Mutations in a minibinder directed at a DUF2118 domain

A small binder must bury the exposed aromatic and aliphatic groups of its target while satisfying the charges and backbone groups between them. Here the target is a DUF2118 domain-containing protein from Thermogladius, and the binder has 65 residues, with two helices joined by a long loop. All structures are models, and each mutation's effect is inferred from prediction rather than measured.

Target sequence: MYYFPAVLIPCSSNARWCLVENQLCPSNDSCTEGVGFCVVEYESALNRVDFSNSQVLDDMVVIDKYGAGIRGSSGVYLRKGDRVCLQEVSSAYAYLTKKEGDAVKRGERIGFALSVKGAVRTVKSVCEGIITLIVNITWETPEKYIIVVVKEDELRRIHVREDKGGCVKERAG

Starting binder: QSESEIRKRRQLRLYQRNLRRFREVREAHGGEPPPDDPDDFGDGDEPENFDEVEAALERNIAELQ

Structure prediction before any mutation:
């Protein structure tokens, strides 16, 4: 079963998530040991990408399951200044055969495109690493996707915890 | 329900439309690729095998159902 991942950004009020080091957990209270995060519209992730310099413009978290039934679920933390590889796929009709979390090598097939006149092309990755975002920006014909890839050795992995009332502080008096 | 489910359904609808269009084009050209056109793709790779393209799209649709 496939589902789209979720995007979270830092927020100071009504944060439903708290990131402490590499652990992201639900929050009922203020996130005093880490940074609070709020879910945003997936497509808005592109507002946090600097297309001119191919880097992350502002911090964001991408998780592969949005809060539900997470058991060892993972995500990535995209930090301001992190380098990204960007690829646009634009055609009358397009479909990708990869999804967020998949590894890709340069030249690897990631989909197909069909023109209005019926020409068919294989879409090949220009990037190498882990796909962190696949953003459909048109949702109509002509179709356009932005793919965001981070090198595997530069990827900041996080662990998403299902929880127990959030990021619990283990304060001992 | 969740935004993930909404996007899944939107993606499924797009793939279903893509499959219908692909089959229409294939039938109109008798299974042969159309000629290249300078307004087409620009820098795309050479045309693919149509059977492989159709199978991949069918697989994508099945995964979203």
């Amino acid at each position: 079963m496939y589902y789209f991942p979720a995007v979270l950004i830092p927020c100071s009020s009504n944060a439903r998530w708290c990131l402490v080091e590499n652990q992201l957990c639900p929050s009922n209270d203020s996130c005093t040991e880490g940074v609070g995060f709020c879910v945003v519209e997936y497509e808005s992730a592109l507002n946090r990408v600097d297309f001119s310099n191919s880097q992350v413009l502002d911090d964001m978290v991408v998780i592969d399951k949005y809060g539900a039934g997470i058991r060892g679920s993972s995500g990535v933390y995209l930090r301001k200044g992190d380098r990204v590889c960007l690829q646009e796929v634009s055609s009358a009709y397009a479909y990708l055969t990869k999804k967020e979390g998949d590894a890709v090598k340069r030249g690897e097939r990631i989909g197909f495109a069909l023109s209005v006149k019926g020409a068919v092309r294989t879409v090949k990755s220009v990037c190498e690493g882990i796909i962190t975002l696949i953003v459909n920006i048109t949702w109509e014909t002509p179709e356009k996707y932005i793919i965001v890839v981070v090198k595997e050795d530069e990827l900041r992995r996080i662990h998403v915890r299902e929880d127990k009332g959030g990021c619990v502080k283990e304060r001992a008096g | 329900q969740s935004e993930s489910e909404i996007r899944k359904r939107r993606q499924l609808r797009l793939y279903q439309r893509n499959l219908r269009r692909f089959r229409e084009v294939r039938e109109a050209h008798g299974g042969e690729p159309p000629p290249d056109d300078p307004d087409d793709f620009g820098d795309g790779d050479e045309p693919e095998n149509f059977d492989e393209v159709e199978a991949a799209l069918e697989r994508n649709i099945a995964e979203l159902q």

Each step mutates the working design, the best binder so far, and is compared with it. Residues marked "target" belong to the target, and all others to the binder.

Step 1 is L14Y/G44Q/D45Q/L57W. Helical L14 and L57 lie against target W139 and Y95, respectively; in the loop, G44 grazes target R121 and D45 pairs with target K124. The set is computed to be unfavorable and is dropped. No reliable complex emerges, although neutralizing D45 would remove a salt bridge.

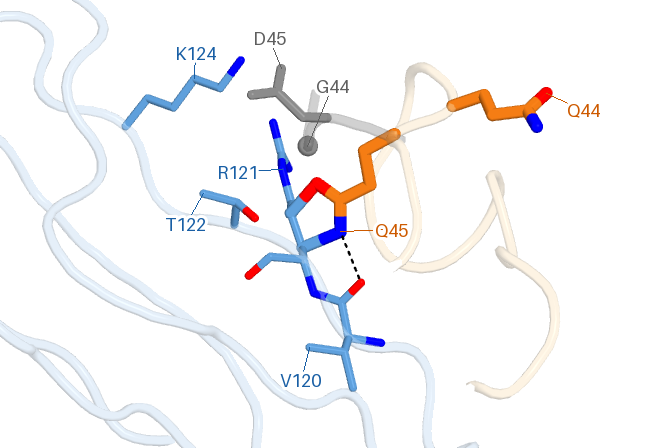
D45Q and G44Q near target R121 and K124, with old side chains gray, new ones orange and target residues blue. Throughout, dashed lines are the polar contacts of just the one model drawn; some don't hold up in repeat predictions, and the text doesn't count them.

Step 2, Q11V/L14Y/F22Y/E46D, mainly concerns the first helix. Q11 hydrogen-bonds to target Y145 and touches target F4, L14 meets target W139, F22 covers target V120, and loop E46 skims target R121. The combination is computed to be unfavorable and is discarded. The binder's placement becomes uncertain; L14Y recurs from step 1 but is never tested alone.

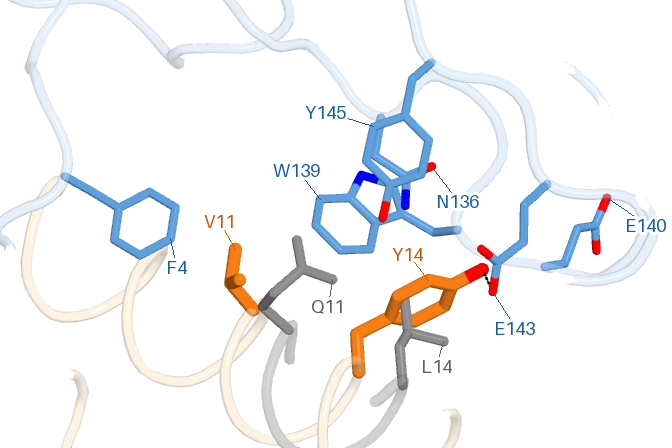
L14Y and Q11V beside target F4, W139 and Y145.

Step 3, D37K/D45V, replaces loop aspartates paired with target K117 and K124. This is computed to be unfavorable and is not kept. There is no dependable pose, but losing both carboxylates and introducing a lysine plausibly spoils the charge match.

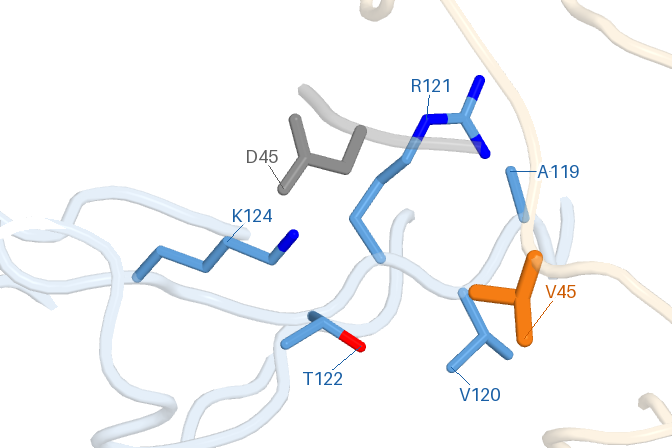
D45V near target R121 and K124, overlaid on the earlier pose.

In step 4, K8L/D40N/A56F/L57I, K8 brushes target Y2 and F4, D40 hydrogen-bonds to target S115, and A56 and L57 meet target F112 and Y95. Computed to be unfavorable, the set is abandoned. L8 and F56 add packing, but N40 lacks the hydrogen bond and V53 leaves the ring of target Y95, losses that may outweigh the gains.

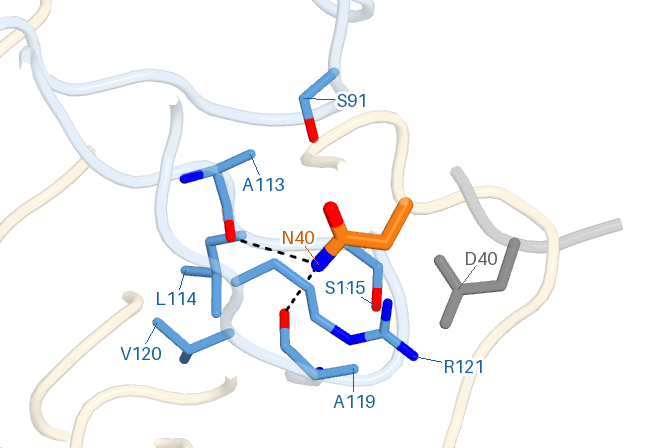
D40N near target L114 and S115.

Step 5 is S4W/E32P/E46P. S4, early in the first helix, hydrogen-bonds to the backbone of target F4, while the loop glutamates make little or no contact. The change is computed to be favorable and enters the working design. W4 packs against target F4 and Y66, and P46 against target R121. Aromatic burial and a stiffer loop could both contribute.

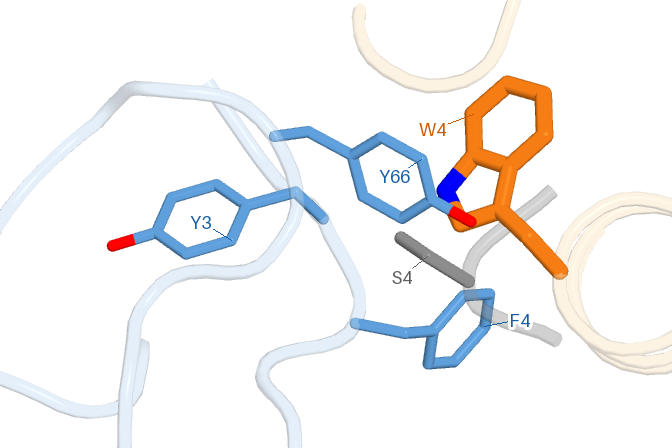
S4W beside target Y3, F4 and Y66.

Step 6, R10I/D37T/P47I/E63L, alters R10 against target W139, D37 at target S115 and K117, P47 on target V120, and E63, which pairs with target K99. It is computed to be strongly unfavorable and is set aside. Without a credible pose, the loss of charged partners is only a possible cause.

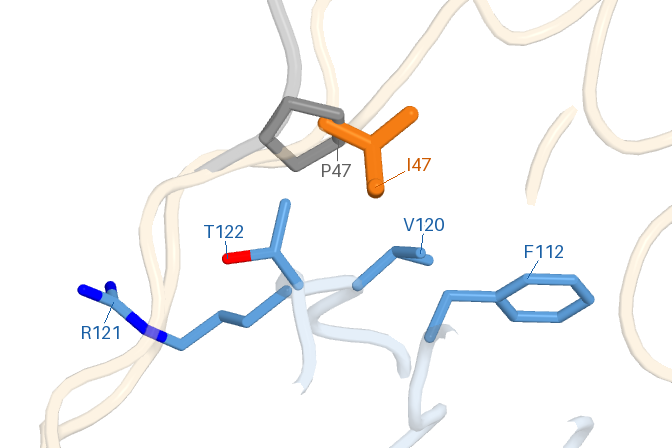
P47I near target F112, V120 and R121.

In step 7, Q11L/L14A/F22A/D43N, Q11 bonds to target Y145, L14 touches target W139 and E143, F22 rests on target V120, and loop D43 has no lasting partner. These mutations are computed to be favorable and are carried forward. L11 still meets target W139 and the alanines make little contact, while N43 hydrogen-bonds to the backbone of target T122 and K124. P33 now covers target V120. Better seating of the loop may compensate for the trimmed helix.

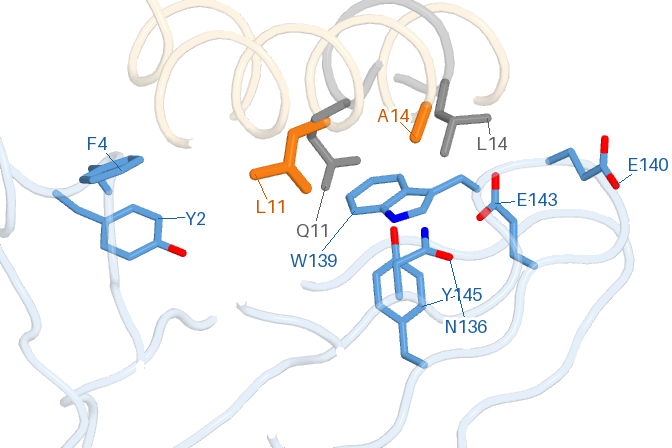
Q11L and L14A near target F4, W139, E143 and Y145.

Step 8 is D37E/L57F/A62F/E63D. D37 bonds to target S115, L57 lies on target Y95, A62 is free, and E63 pairs with target K99. The result is computed to be strongly unfavorable, so the working design stands. Both acids lose these interactions, suggesting that reach matters as well as charge. F57 still meets target Y95, but Y15 no longer does, and F62 finds no partner.

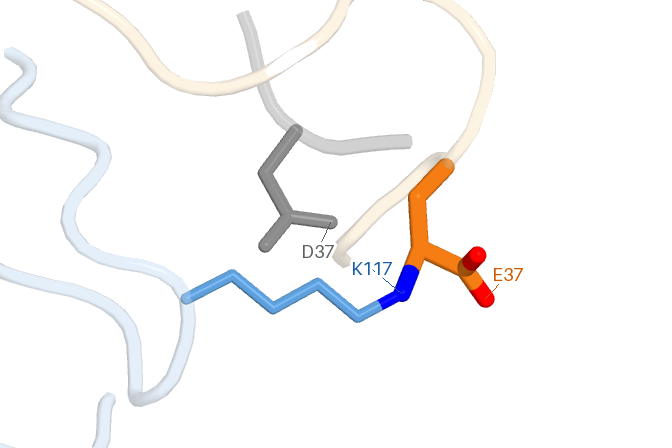
D37E near target K117, with the old binder overlaid on the new pose.

Step 9, P47V/A56S, changes a loop proline lying along target V120, R121 and T122 and a helical alanine against target F112. The pair is computed to be favorable and is adopted. V47 packs against target F112 and forms a main-chain hydrogen bond with target V120, while S56 bonds to target Y95. Unlike proline, valine offers a backbone NH, which probably helps the loop pair with this strand, though neither mutation is isolated.

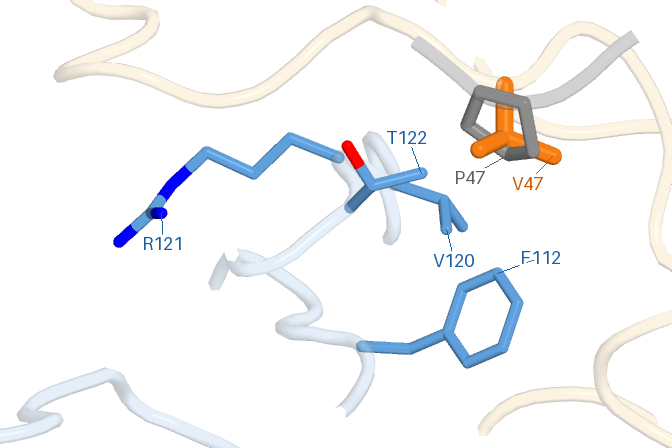
P47V beside target F112, V120, R121 and T122.

In step 10, A14R/S56W/E63Y, A14 barely reaches target E143, S56 bonds to target Y95, and E63 pairs with target K99. The set is computed to be roughly neutral and is not retained. R14 forms a salt bridge with target E143 and bonds to target N136 and Y145; W56 meets target Y95 and Y63 meets target Y2. Losing the polar interactions of S56 and E63 may cancel these gains.

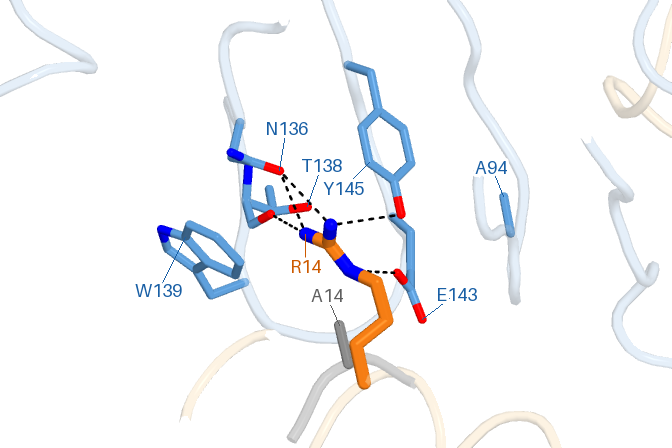
A14R among target N136, W139, E143 and Y145.

Step 11 is Y15E/R21I/L64F. Y15 lies against target Y95, R21 touches target Y93 and bonds to the backbone of target V116, and L64 meets target Y2. A strongly unfavorable effect is computed, and the set is dropped. F64 keeps its contact, but E15 scarcely reaches target Y95 and I21 cannot supply the side-chain hydrogen bond. Both losses likely loosen the first helix.

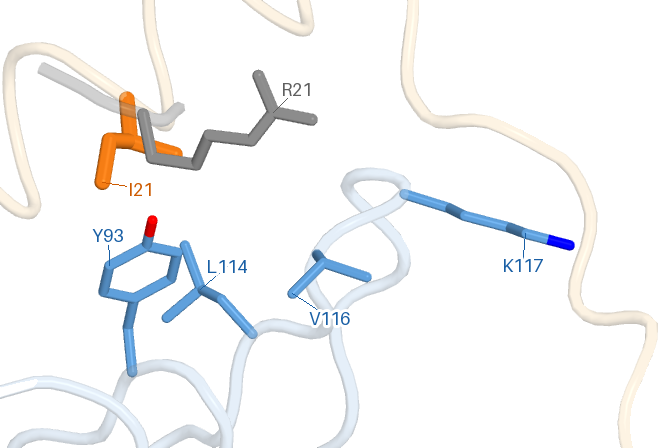
R21I near target Y93 and V116.

Step 12, D36Y/N43R/V47T/E63R, replaces the partners of target K117, K124, V120 and K99, respectively. It is computed to be unfavorable and goes no further. T47 preserves the main-chain bond and R63 finds target Y2, but the salt bridges at 36 and 63 vanish and R43 disengages. The added positive charge probably suits this lysine-bearing surface poorly.

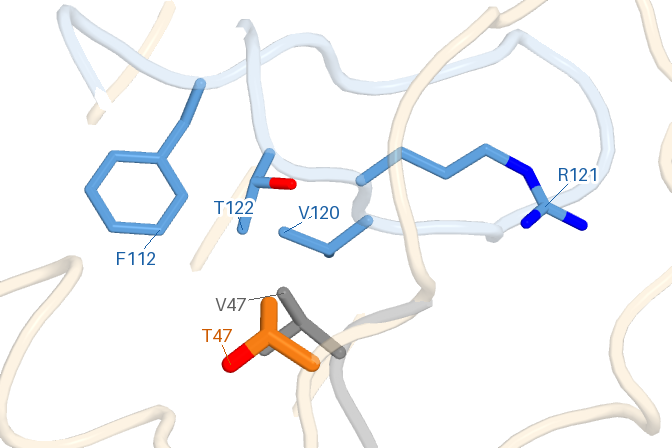
V47T beside target F112, V120 and R121.

In step 13, R7M/L11I/Y15R/F41R, R7 pairs with target E43 and E100 and bonds to the backbone of target I134. L11 touches target F4 and W139, Y15 meets target Y95, and F41 grazes target R121. The combination is computed to be strongly unfavorable and is discarded. I11 keeps its packing, R15 bonds to target Y145, and R41 is unengaged. M7 packs but cannot replace the arginine's polar network, a likely cost alongside N18 losing its packing on target Y93, A94 and Y95.

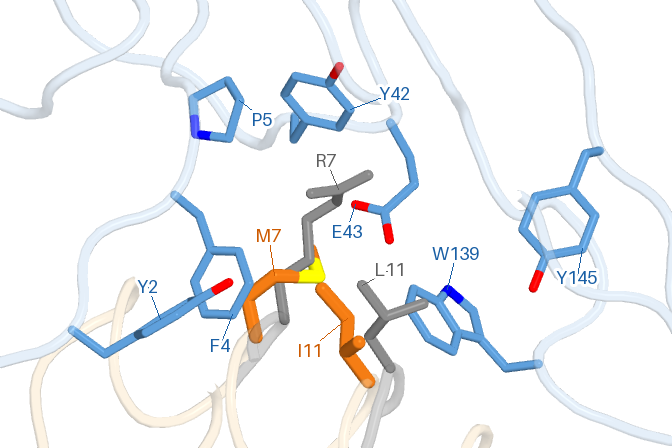
R7M and L11I near target F4, E43 and W139.

Step 14 is R17K/V47I/E52D/V53K. R17 and E52 pair with target E143 and R109, V47 lies along target V120, and V53 sits against target Y95 and F112. Computed to be strongly unfavorable, the set is not kept. No trustworthy pose remains, though a lysine at 53 would plausibly fit badly between aromatic rings.

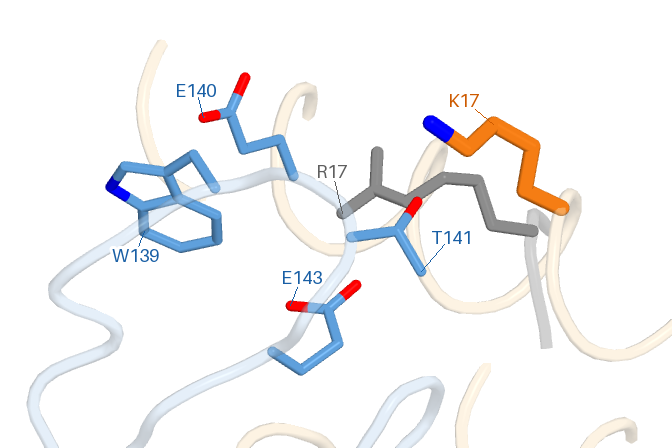
R17K near target E140 and E143, overlaid on the earlier pose.

Step 15, L11I/R17W, changes the leucine against target F4 and W139 and the arginine paired with target E143. The computed effect is essentially neutral, and the working design is unchanged. I11 retains target W139, while W17 spreads across target Y93 and W139 and hydrogen-bonds to target E143. Broader packing may offset the lost salt bridge.

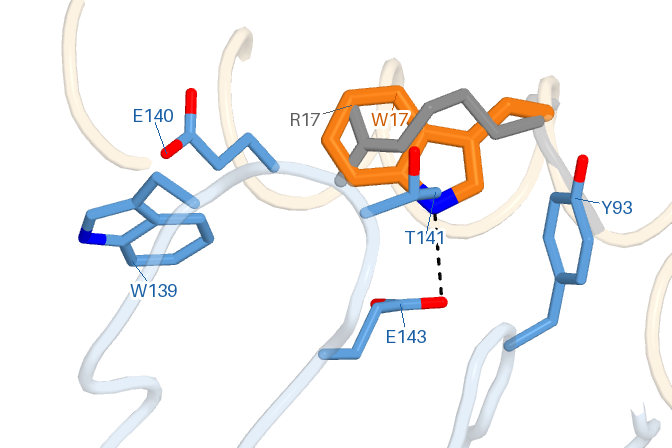
R17W among target Y93, W139 and E143.

In step 16, R7E/D36E/L57R/N60L, R7 engages target E43 and E100, D36 pairs with target K117, L57 lies on target Y95, and N60 bonds to the backbone of target L96. This is computed to be strongly unfavorable and is dropped. The complex cannot be modelled reliably, but E7 would be expected to repel the target glutamates.

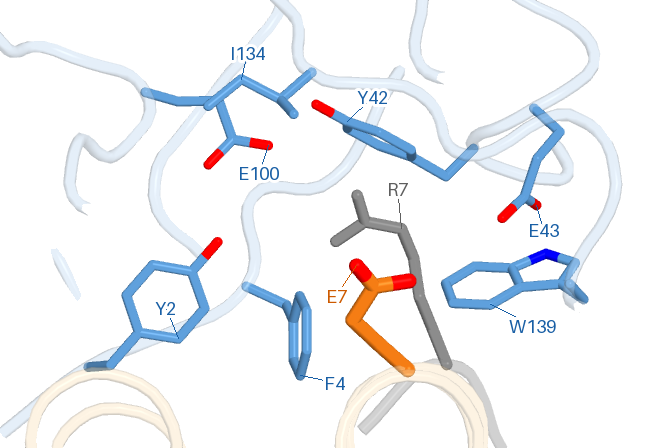
R7E near target E43 and E100, overlaid on the earlier pose.

The best design is that of step 9, carrying S4W/Q11L/L14A/F22A/E32P/D43N/E46P/P47V/A56S. It is computed to be far more favorable than the start, with a confidently predicted interface.

Final binder: QSEWEIRKRRLLRAYQRNLRRAREVREAHGGPPPPDDPDDFGNGDPVENFDEVEASLERNIAELQ

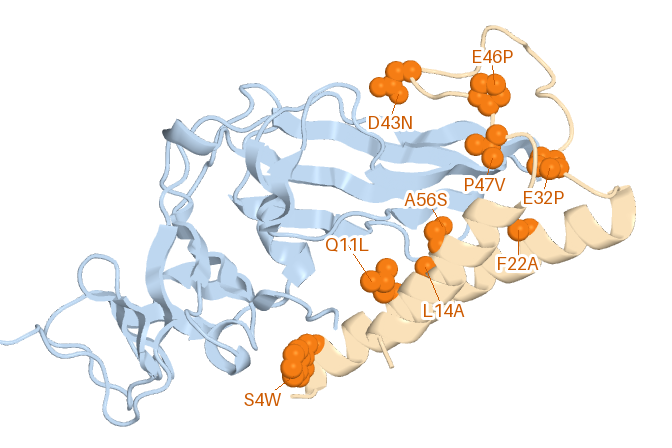
The final complex, with the target pale blue, the binder pale orange and side chains that differ from the start as orange spheres.

Although no mutation is tested alone, the predictions favor a first helix with tryptophan at 4 against target F4 and Y66, arginine at 7 facing target E43 and E100, and an aliphatic residue at 11 against target W139. Tyrosine at 15 covers target Y95, while N18 and R21 bond to the target backbone. Positions 14 and 17 appear more permissive.

In the loop, the predictions favor acids at 36 and 45 facing target K117 and K124, with asparagine at 43 and valine at 47 pairing with the target strand around V120 and T122. The second helix uses aliphatic residues at 53 and 57 and serine at 56 around target Y95, asparagine at 60 for the target backbone, and glutamates at 52 and 63 for target R109 and K99. The predictions argue against adding positive charge to the loop, removing the charge at 7, or placing charged residues at 15, 53 and 57.